User: The target is a GST N-terminal domain-containing protein from Pseudomonadota: MKWFFKTFFKTLRIVMTPFMLLWEMVTTPKGVVRQPQAQRLVDQQCQNLALYQFKTCPFCIKVRRELSRLSLDIALLDAQKQPQNREALLQGGGRIKVPCLKITDEQGNIQWMYESSDIIQYLHGRFA

The starting design is an antibody Fv: VH: QVQLVQSGAEVKKPGASVKVSCKGSGYNFKFQYVHWVRQAPGQRLEWIGEIFPLFRSTKYNQKFKGRVTLTVDISASTAYMELSSLRSEDTAVYYCARDKGQGYFDIWGQGTLVTVSS VL: DVVMTQSPLSLPVTPGEPASISCRSSQSLLNSYGVNYLNWYLQKPGQSPQLLIYGAKLRASGVPDRFSGSGSGTDFTLKISRVEAEDVGVYYCMQSRRTPWTFGQGTKVEIK

The predicted pose of the binder on its target:
């Protein structure tokens, strides 16, 4: 029973991956256009942000769409296939759950924001 | 629609404490910084500190560290500034202001006059 | 602390004429990304301050285009191309590059 469900969901994910990625490509909104100085401010602030994510996770896709909508260039850290990223997420955030936004302040203090809805609201409130 | 509404004017004796409230509405309170700034009569604006509600992380102007405490009540969308050991030179209008994390204040409260007199 | 110095401190103007306010910082407000952490506020009589300019040059939403900011590093200027009666009040520059965030002394603009 557990073998069948594991294999079924793994196969479903593999089969759906190209459709999910194609859907993301087709439906990704064109980002906002800012004055060059305003965009430089945003880009500098994005250096202090990193998104731990799985490429095919629907909640991660929602966050990536918001990044595109807001023209945000933040690091996307693969927590699925990269063991260093998974370990950093566990040690820093306390659990291997994606999406997770790592927020570093100017003193080097780090905050870990889980939940795609919180992440989207934070990004929208800060950069919209 | 987006606004910050502060508590009313206060009159205090030297040595007392004051707690000023700042209620945010029309936006997601827990995801945006609240700063506190004061203006004594005829003086320049003076930054007191900031708080980020979600994490309750604070920074204080060192001039006020030890006398000021910034707190929030997220369920009430309200920030608080408590200033203790009041002196006559603390007489000022105290403002709260929103910072979307960009390093400027796009929305200000109406101000709260705190008068410290003997 | 970063010291912010405005000049002039008092600026009587005739409506329709240009006005210019200078702000100088004791340390550079320009970061490695080319961003200046210099903002301008207007406090009209009896009101809270309101944002005019951020990033030295960028107008806040709803601010008329007669307001413009310029400068970089340590020297900044706010210009009003044609002063209107509603522009009276005290103008403040503020730096947000380093804590504590600090303001200039203010420039009182009034109709003569």
């Amino acid at each position: 029973m557990k073998w069948f469900f594991k294999t079924f969901f793994k196969t479903l994910r593999i089969v759906m991956t190209p459709f999910m990625l194609l859907w993301e490509m087709v439906t990704t909104p064109k980002g906002v256009v800012r004055q060059p100085q305003a965009q430089r401010l945003v880009d500098q602030q994005c250096q202090n942000l990193a998104l731990y994510q799985f490429k095919t996770c629907p909640f991660c896709i929602k966050v990536r769409r918001e990044l595109s909508r807001l023209s945000l260039d933040i690091a996307l850290l693969d927590a699925q296939k990269q063991p260093q990223n998974r370990e950093a997420l566990l040690q820093g955030g306390g659990r291997i759950k994606v999406p997770c936004l790592k927020i570093t302040d100017e003193q080097g203090n780090i905050q870990w924001m889980y939940e795609s809805s919180d992440i989207i609201q934070y990004l929208h409130g800060r950069f919209a | 629609q987006v606004q910050l509404v502060q508590s009313g004017a206060e009159v205090k004796k030297p040595g007392a404490s004051v707690k000023v409230s700042c209620k945010g509405s029309g936006y997601n309170f827990k995801f945006q910084y609240v700063h506190w700034v004061r203006q004594a009569p005829g003086q320049r604006l003076e930054w007191i500190g900031e708080i980020f509600p979600l994490f309750r992380s604070t920074k204080y102007n060192q001039k006020f560290k030890g006398r000021v405490t910034l707190t929030v009540d997220i369920s009430a969308s309200t920030a608080y500034m408590e200033l203790s050991s009041l002196r006559s030179e603390d007489t000022a209008v105290y403002y709260c202001a929103r910072d979307k994390g960009q390093g400027y204040f796009d929305i200000w409260g109406q101000g709260t006059l705190v008068t410290v007199s003997s | 602390d970063v010291v912010m110095t405005q000049s002039p401190l008092s600026l009587p103007v005739t409506p329709g004429e240009p006005a210019s306010i200078s702000c100088r910082s004791s340390q550079s407000l320009l970061n490695s990304y080319g961003v200046n952490y210099l903002n301008w506020y207007l406090q009209k009589p009896g009101q809270s301050p309101q944002l005019l300019i951020y990033g030295a040059k960028l107008r806040a939403s709803g601010v008329p285009d007669r307001f413009s900011g310029s400068g970089s590093g340590t020297d900044f200027t706010l210009k009003i191309s044609r002063v209107e009666a509603e522009d009276v009040g005290v103008y403040y520059c503020m730096q947000s590059r380093r804590t504590p965030w600090t303001f200039g002394q203010g420039t009182k603009v009034e109709i003569k």

How does it sit?

Advisor: All structures and binding changes here are computed, not measured. H: and L: mark the antibody's heavy and light chains, target residues have no prefix, and numbering is sequential along each chain.

The heavy chain covers the target's last helix, with H:Phe31 and H:Phe52 against Tyr122, while H:Phe55 rests on strand residues Ile103 and Gln111. The light chain lies along the helix spanning Gln37 to Gln47.

User: Does the L:V35E variant gain or lose affinity compared with the parent sequence, the best design so far?

Advisor: It loses a great deal of predicted affinity. In CDR-L1, L:Val35 sits against Arg40 and Leu41, but the glutamate variant cannot be placed reliably. A charge may be unwelcome beside hydrophobic Leu41, even with an arginine nearby.

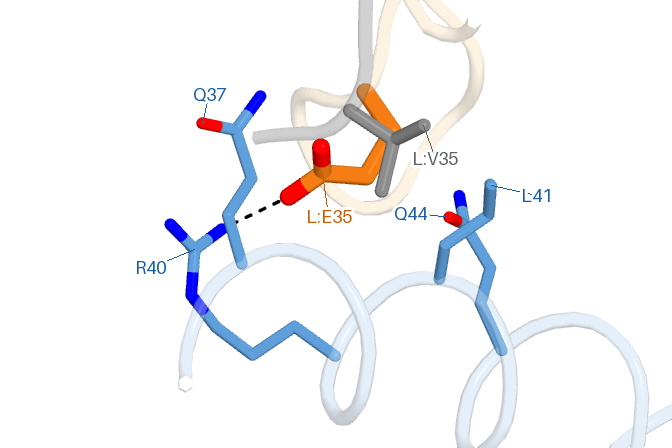
L:V35E with Gln37, Arg40, Leu41 and Gln44, showing the old side chain in gray, the new in orange and target residues in blue. These views use one predicted model apiece and draw its polar contacts as dashes; the text counts only contacts that most of the models share.

User: Does L:Y33K improve binding?

Advisor: No, predicted binding is neither better nor worse. This CDR-L1 tyrosine lies across Asp43, Gln44 and Gln47, hydrogen-bonding to Gln47. Lysine keeps only the Gln44 contact, suggesting that the ring is replaceable. The parent sequence retains tyrosine.

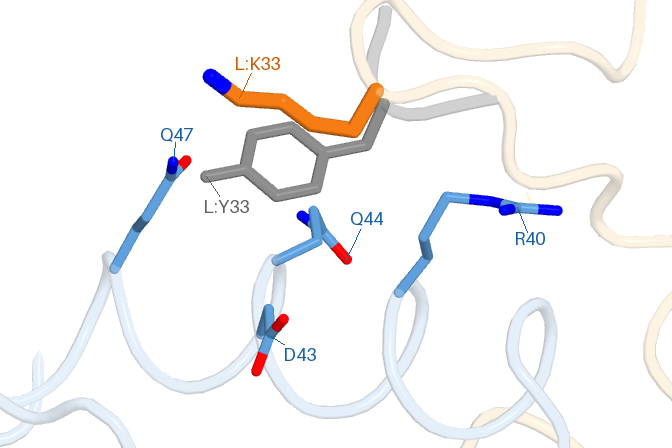
L:Y33K with Arg40, Asp43, Gln44 and Gln47.

User: Does H:K100D enhance binding?

Advisor: No, it sharply reduces modelled binding. H:Lys100, in CDR-H3, donates a hydrogen bond to the backbone of Ala128. The aspartate variant's placement is uncertain, but a short, negative side chain probably cannot fill that role.

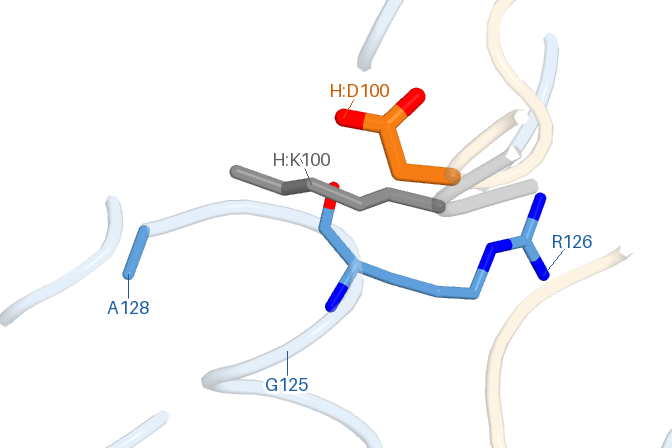
H:K100D with Gly125, Arg126 and Ala128.

User: With L:G34E, does the binder become less sticky?

Advisor: No, it is predicted to be about equally sticky. Glycine and glutamate both only graze Arg40 from CDR-L1, and no salt bridge appears. Elsewhere, the backbone hydrogen bond from H:Gly101 to Gln45 disappears without evident cost. Glycine stays.

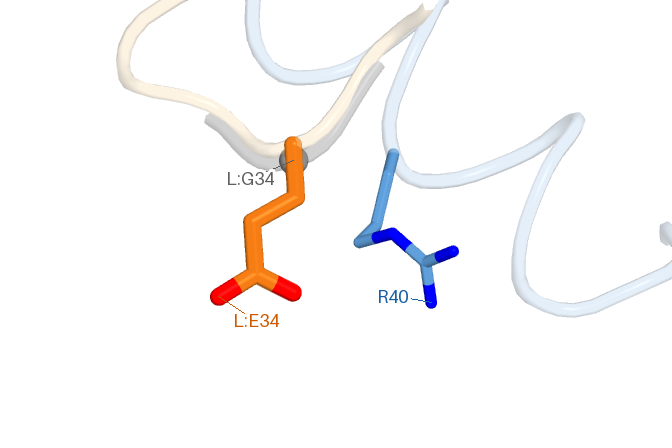
L:G34E beside Arg40.

User: Should L:G34W be considered a downgrade?

Advisor: No, it is essentially a lateral move in the predictions. Tryptophan also just brushes Arg40, so this position seems to have room but little to grip. The contacts of H:Phe55 with Ile103, H:Gly101 with Gln45 and L:Tyr37 with Leu41 drop away. The mutation is not kept.

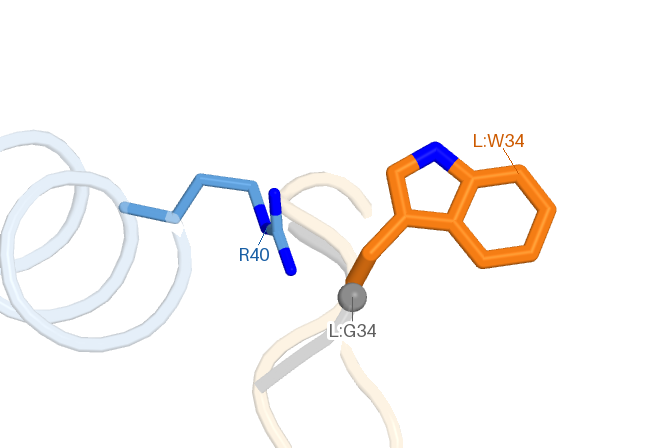
L:G34W beside Arg40.

User: Give a verdict on H:K100W: tighter, looser or the same?

Advisor: Much looser, by prediction. Lysine's bond to the Ala128 backbone gives way to an arrangement too uncertain to interpret. A bulky, neutral ring may be a poor substitute for a flexible chain with a positive tip.

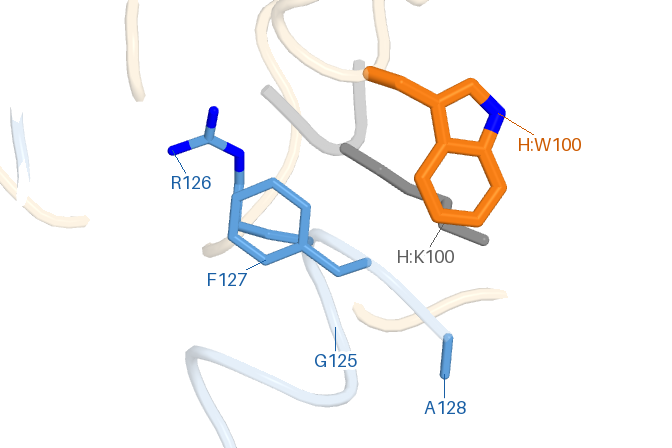
H:K100W with Gly125, Arg126, Phe127 and Ala128.

User: Does the H:K100R variant gain or lose affinity?

Advisor: It gains predicted affinity and becomes the parent sequence. Arginine keeps the hydrogen bond to Ala128 and also bonds to the backbone of Gly125. Its broad, positive guanidinium group likely suits the carbonyl oxygens exposed where the helix ends. The gain comes despite H:Gly101 losing its bond to Gln45 and L:Tyr37 its contact with Leu41.

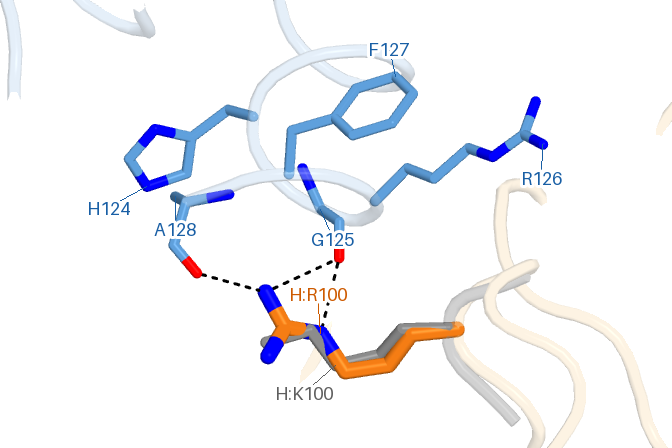
H:K100R with the stretch from His124 to Ala128.

User: Is H:R100Y an improvement on that?

Advisor: No, it is a large predicted regression, so arginine stays. Arginine holds the Gly125 and Ala128 backbone, whereas the tyrosine variant has no dependable modelled position. Together with aspartate and tryptophan, this points to a need for a long, positive hydrogen-bond donor.

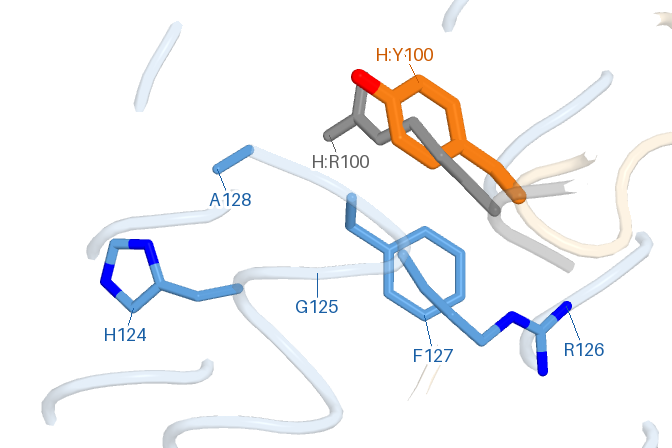
H:R100Y with the stretch from His124 to Ala128.

User: Does H:L54Y enhance binding?

Advisor: Yes, it greatly enhances computed binding and is carried forward. In CDR-H2, leucine rests against strand residue Met113. Tyrosine preserves that contact and extends to Asp118, both touching it and hydrogen-bonding to it. A ring tipped with a hydroxyl appears well matched to a hydrophobic patch bordered by an acid.

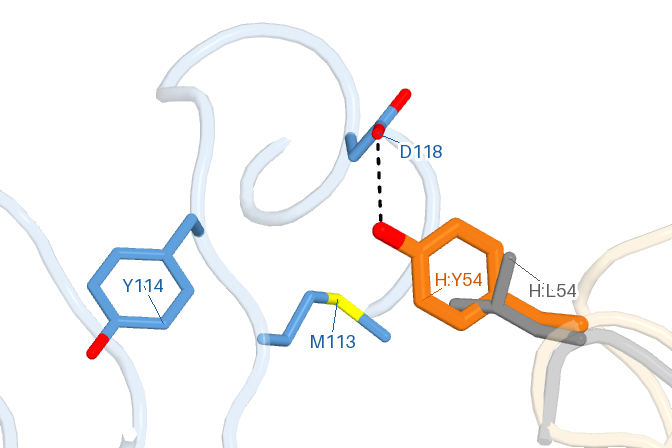
H:L54Y with Met113, Tyr114 and Asp118.

User: Does H:Q102L make the binder less sticky?

Advisor: No, it is predicted to be stickier, and the mutation joins the parent sequence. The CDR-H3 glutamine touches Gln45 and hydrogen-bonds to the Arg126 backbone. Leucine instead settles against Phe127, plausibly a good nonpolar match. New packing of H:Lys59 against Asp105, and of L:Asn31 and L:Tyr37 against Gln44, may also contribute.

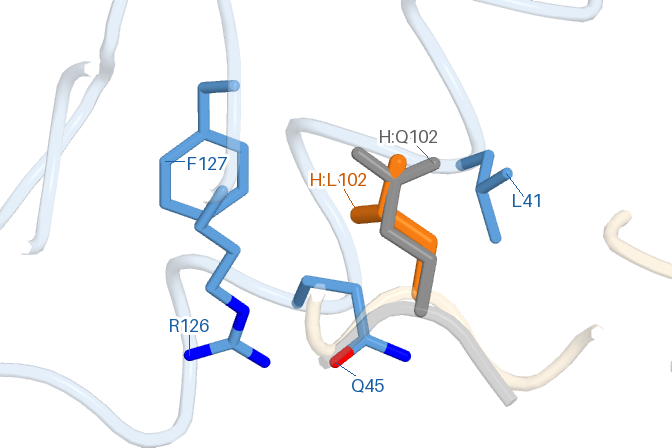
H:Q102L with Leu41, Gln45, Arg126 and Phe127.

User: Is H:F31Y a downgrade from the parent sequence?

Advisor: No, predicted binding is about level. In CDR-H1, phenylalanine contacts Met113, Asp118, Gln121 and Tyr122. Tyrosine adds a hydrogen bond to Asp118 but leaves Met113, while H:Lys59 loses its packing against Asp105. These changes may cancel out, and phenylalanine stays.

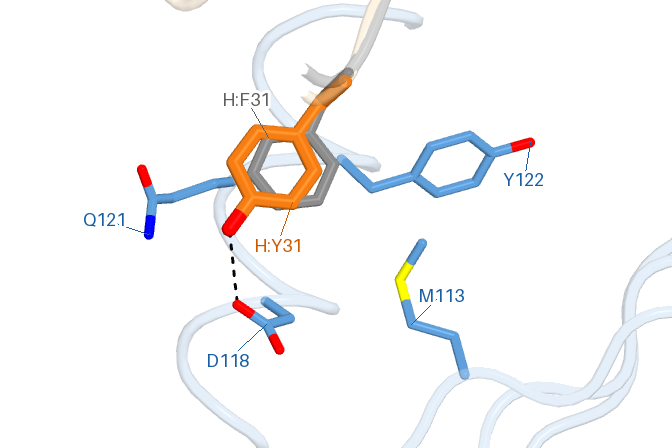
H:F31Y with Met113, Asp118, Gln121 and Tyr122.

User: Is binding tighter, looser or the same with H:F55I?

Advisor: It is predicted to be far looser. The CDR-H2 phenylalanine spans Ile103, Gln111, Trp112 and Met113, while isoleucine reaches only Gln111. H:Tyr54 also loses its hold on Asp118, and H:Lys59 its packing against Asp105. The broad ring probably both covers the strands and steadies its own loop.

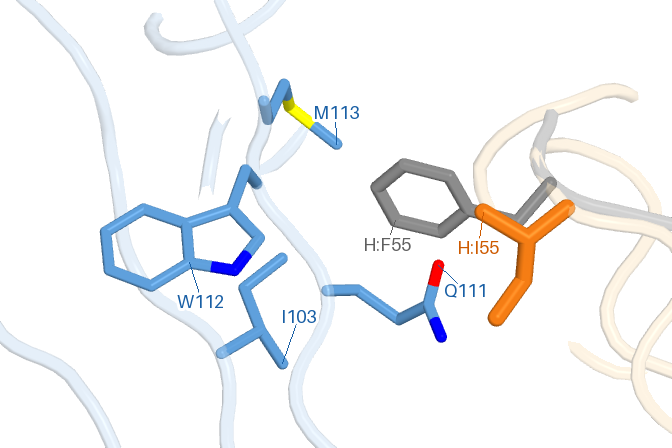
H:F55I with Ile103, Gln111, Trp112 and Met113.

User: Does the H:K59H variant gain or lose affinity?

Advisor: Neither; predicted affinity is conserved. In the parent sequence, this CDR-H2 lysine forms a salt bridge with Asp105. Histidine instead hydrogen-bonds to Asp105, Gln107 and Asn109 and leans on Gln107. This polar patch seems to accept either arrangement, and lysine is retained.

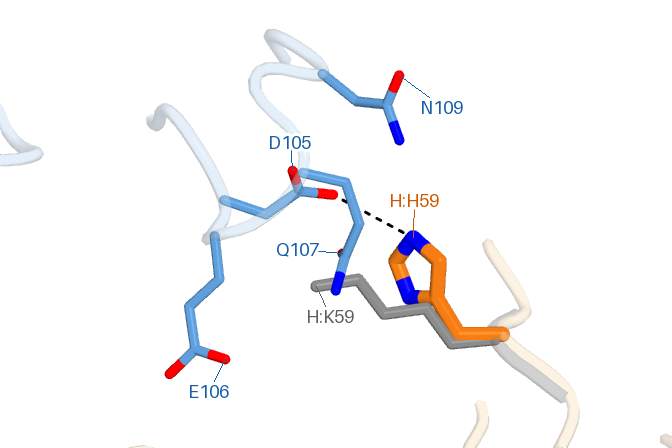
H:K59H with Asp105, Glu106, Gln107 and Asn109.

User: Does H:G101L represent an improvement?

Advisor: No, it is a major regression in modelled binding. This CDR-H3 glycine hydrogen-bonds through its backbone to Arg126, whereas leucine merely presses against that residue. Also lost are the bond from L:Tyr37 to Gln45 and the packing of L:Asn31 against Gln44 and H:Lys59 against Asp105. The added bulk may prevent a close approach or alter the loop's shape.

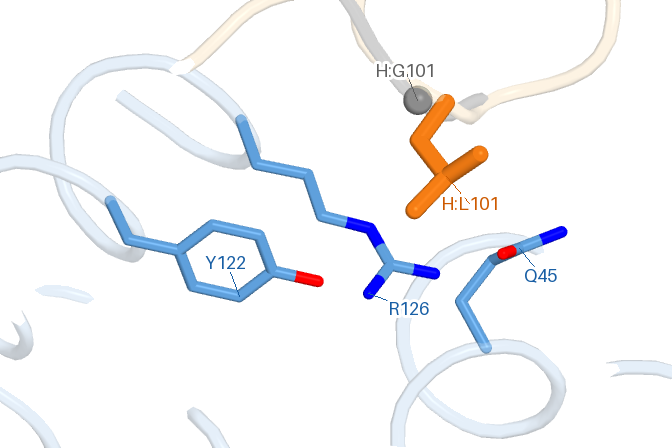
H:G101L with Gln45, Tyr122 and Arg126.

User: Does H:Y104H enhance binding?

Advisor: No, computed binding is essentially unaltered. The CDR-H3 tyrosine only skims Leu41, and histidine makes no lasting target contact, so there is probably little to lose. H:Lys59 again loses its packing against Asp105. The parent sequence is unchanged.

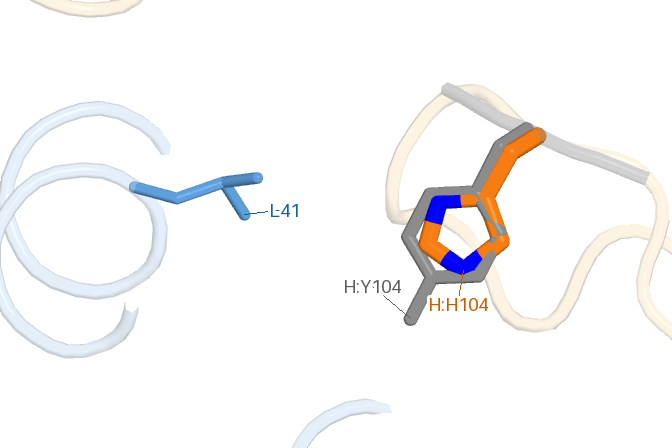
H:Y104H beside Leu41.

User: With H:F31R, does the binder become less sticky?

Advisor: Yes, it is expected to be less sticky. Arginine keeps phenylalanine's contacts with Asp118, Gln121 and Tyr122, even adding a salt bridge to Asp118 and a hydrogen bond to Gln121, but loses Met113. Tyrosine loses Met113 without penalty, so the likelier cause is the missing aromatic ring or the cost of burying a charge.

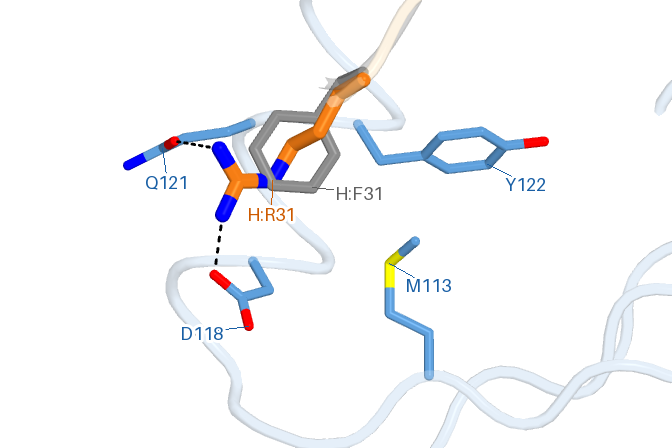
H:F31R with Met113, Asp118, Gln121 and Tyr122.

User: Which design ranks highest overall?

Advisor: The variant carrying H:L54Y, H:K100R and H:Q102L: VH: QVQLVQSGAEVKKPGASVKVSCKGSGYNFKFQYVHWVRQAPGQRLEWIGEIFPYFRSTKYNQKFKGRVTLTVDISASTAYMELSSLRSEDTAVYYCARDRGLGYFDIWGQGTLVTVSS VL: DVVMTQSPLSLPVTPGEPASISCRSSQSLLNSYGVNYLNWYLQKPGQSPQLLIYGAKLRASGVPDRFSGSGSGTDFTLKISRVEAEDVGVYYCMQSRRTPWTFGQGTKVEIK

It is predicted to bind far better than the starting design, with a confidently modelled interface.

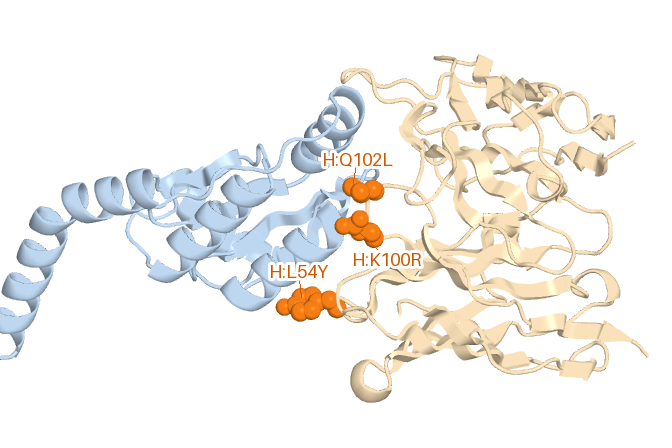
The whole final complex, with the target pale blue, the binder pale orange and the side chains changed by H:L54Y, H:K100R and H:Q102L as orange spheres.

User: What does this target want from a binder?

Advisor: The predictions favor aromatic rings over the strands and the neighboring helix: phenylalanine at H:55, tyrosine at H:54 to reach Asp118, and either at H:31. Around the end of that helix, they favor a long positive side chain at H:100, preferably arginine, then glycine at H:101 and nonpolar leucine at H:102 against Phe127. On the other helix, they favor keeping compact, nonpolar L:Val35 beside Leu41.

Positions L:33, L:34, H:59 and H:104 tolerate the mutations tried, without gain. The predictions argue against an acid at L:35, acidic or aromatic residues at H:100, bulk at H:101, and giving up the ring at H:55 or H:31, even when the replacement at H:31 offers extra polar bonds.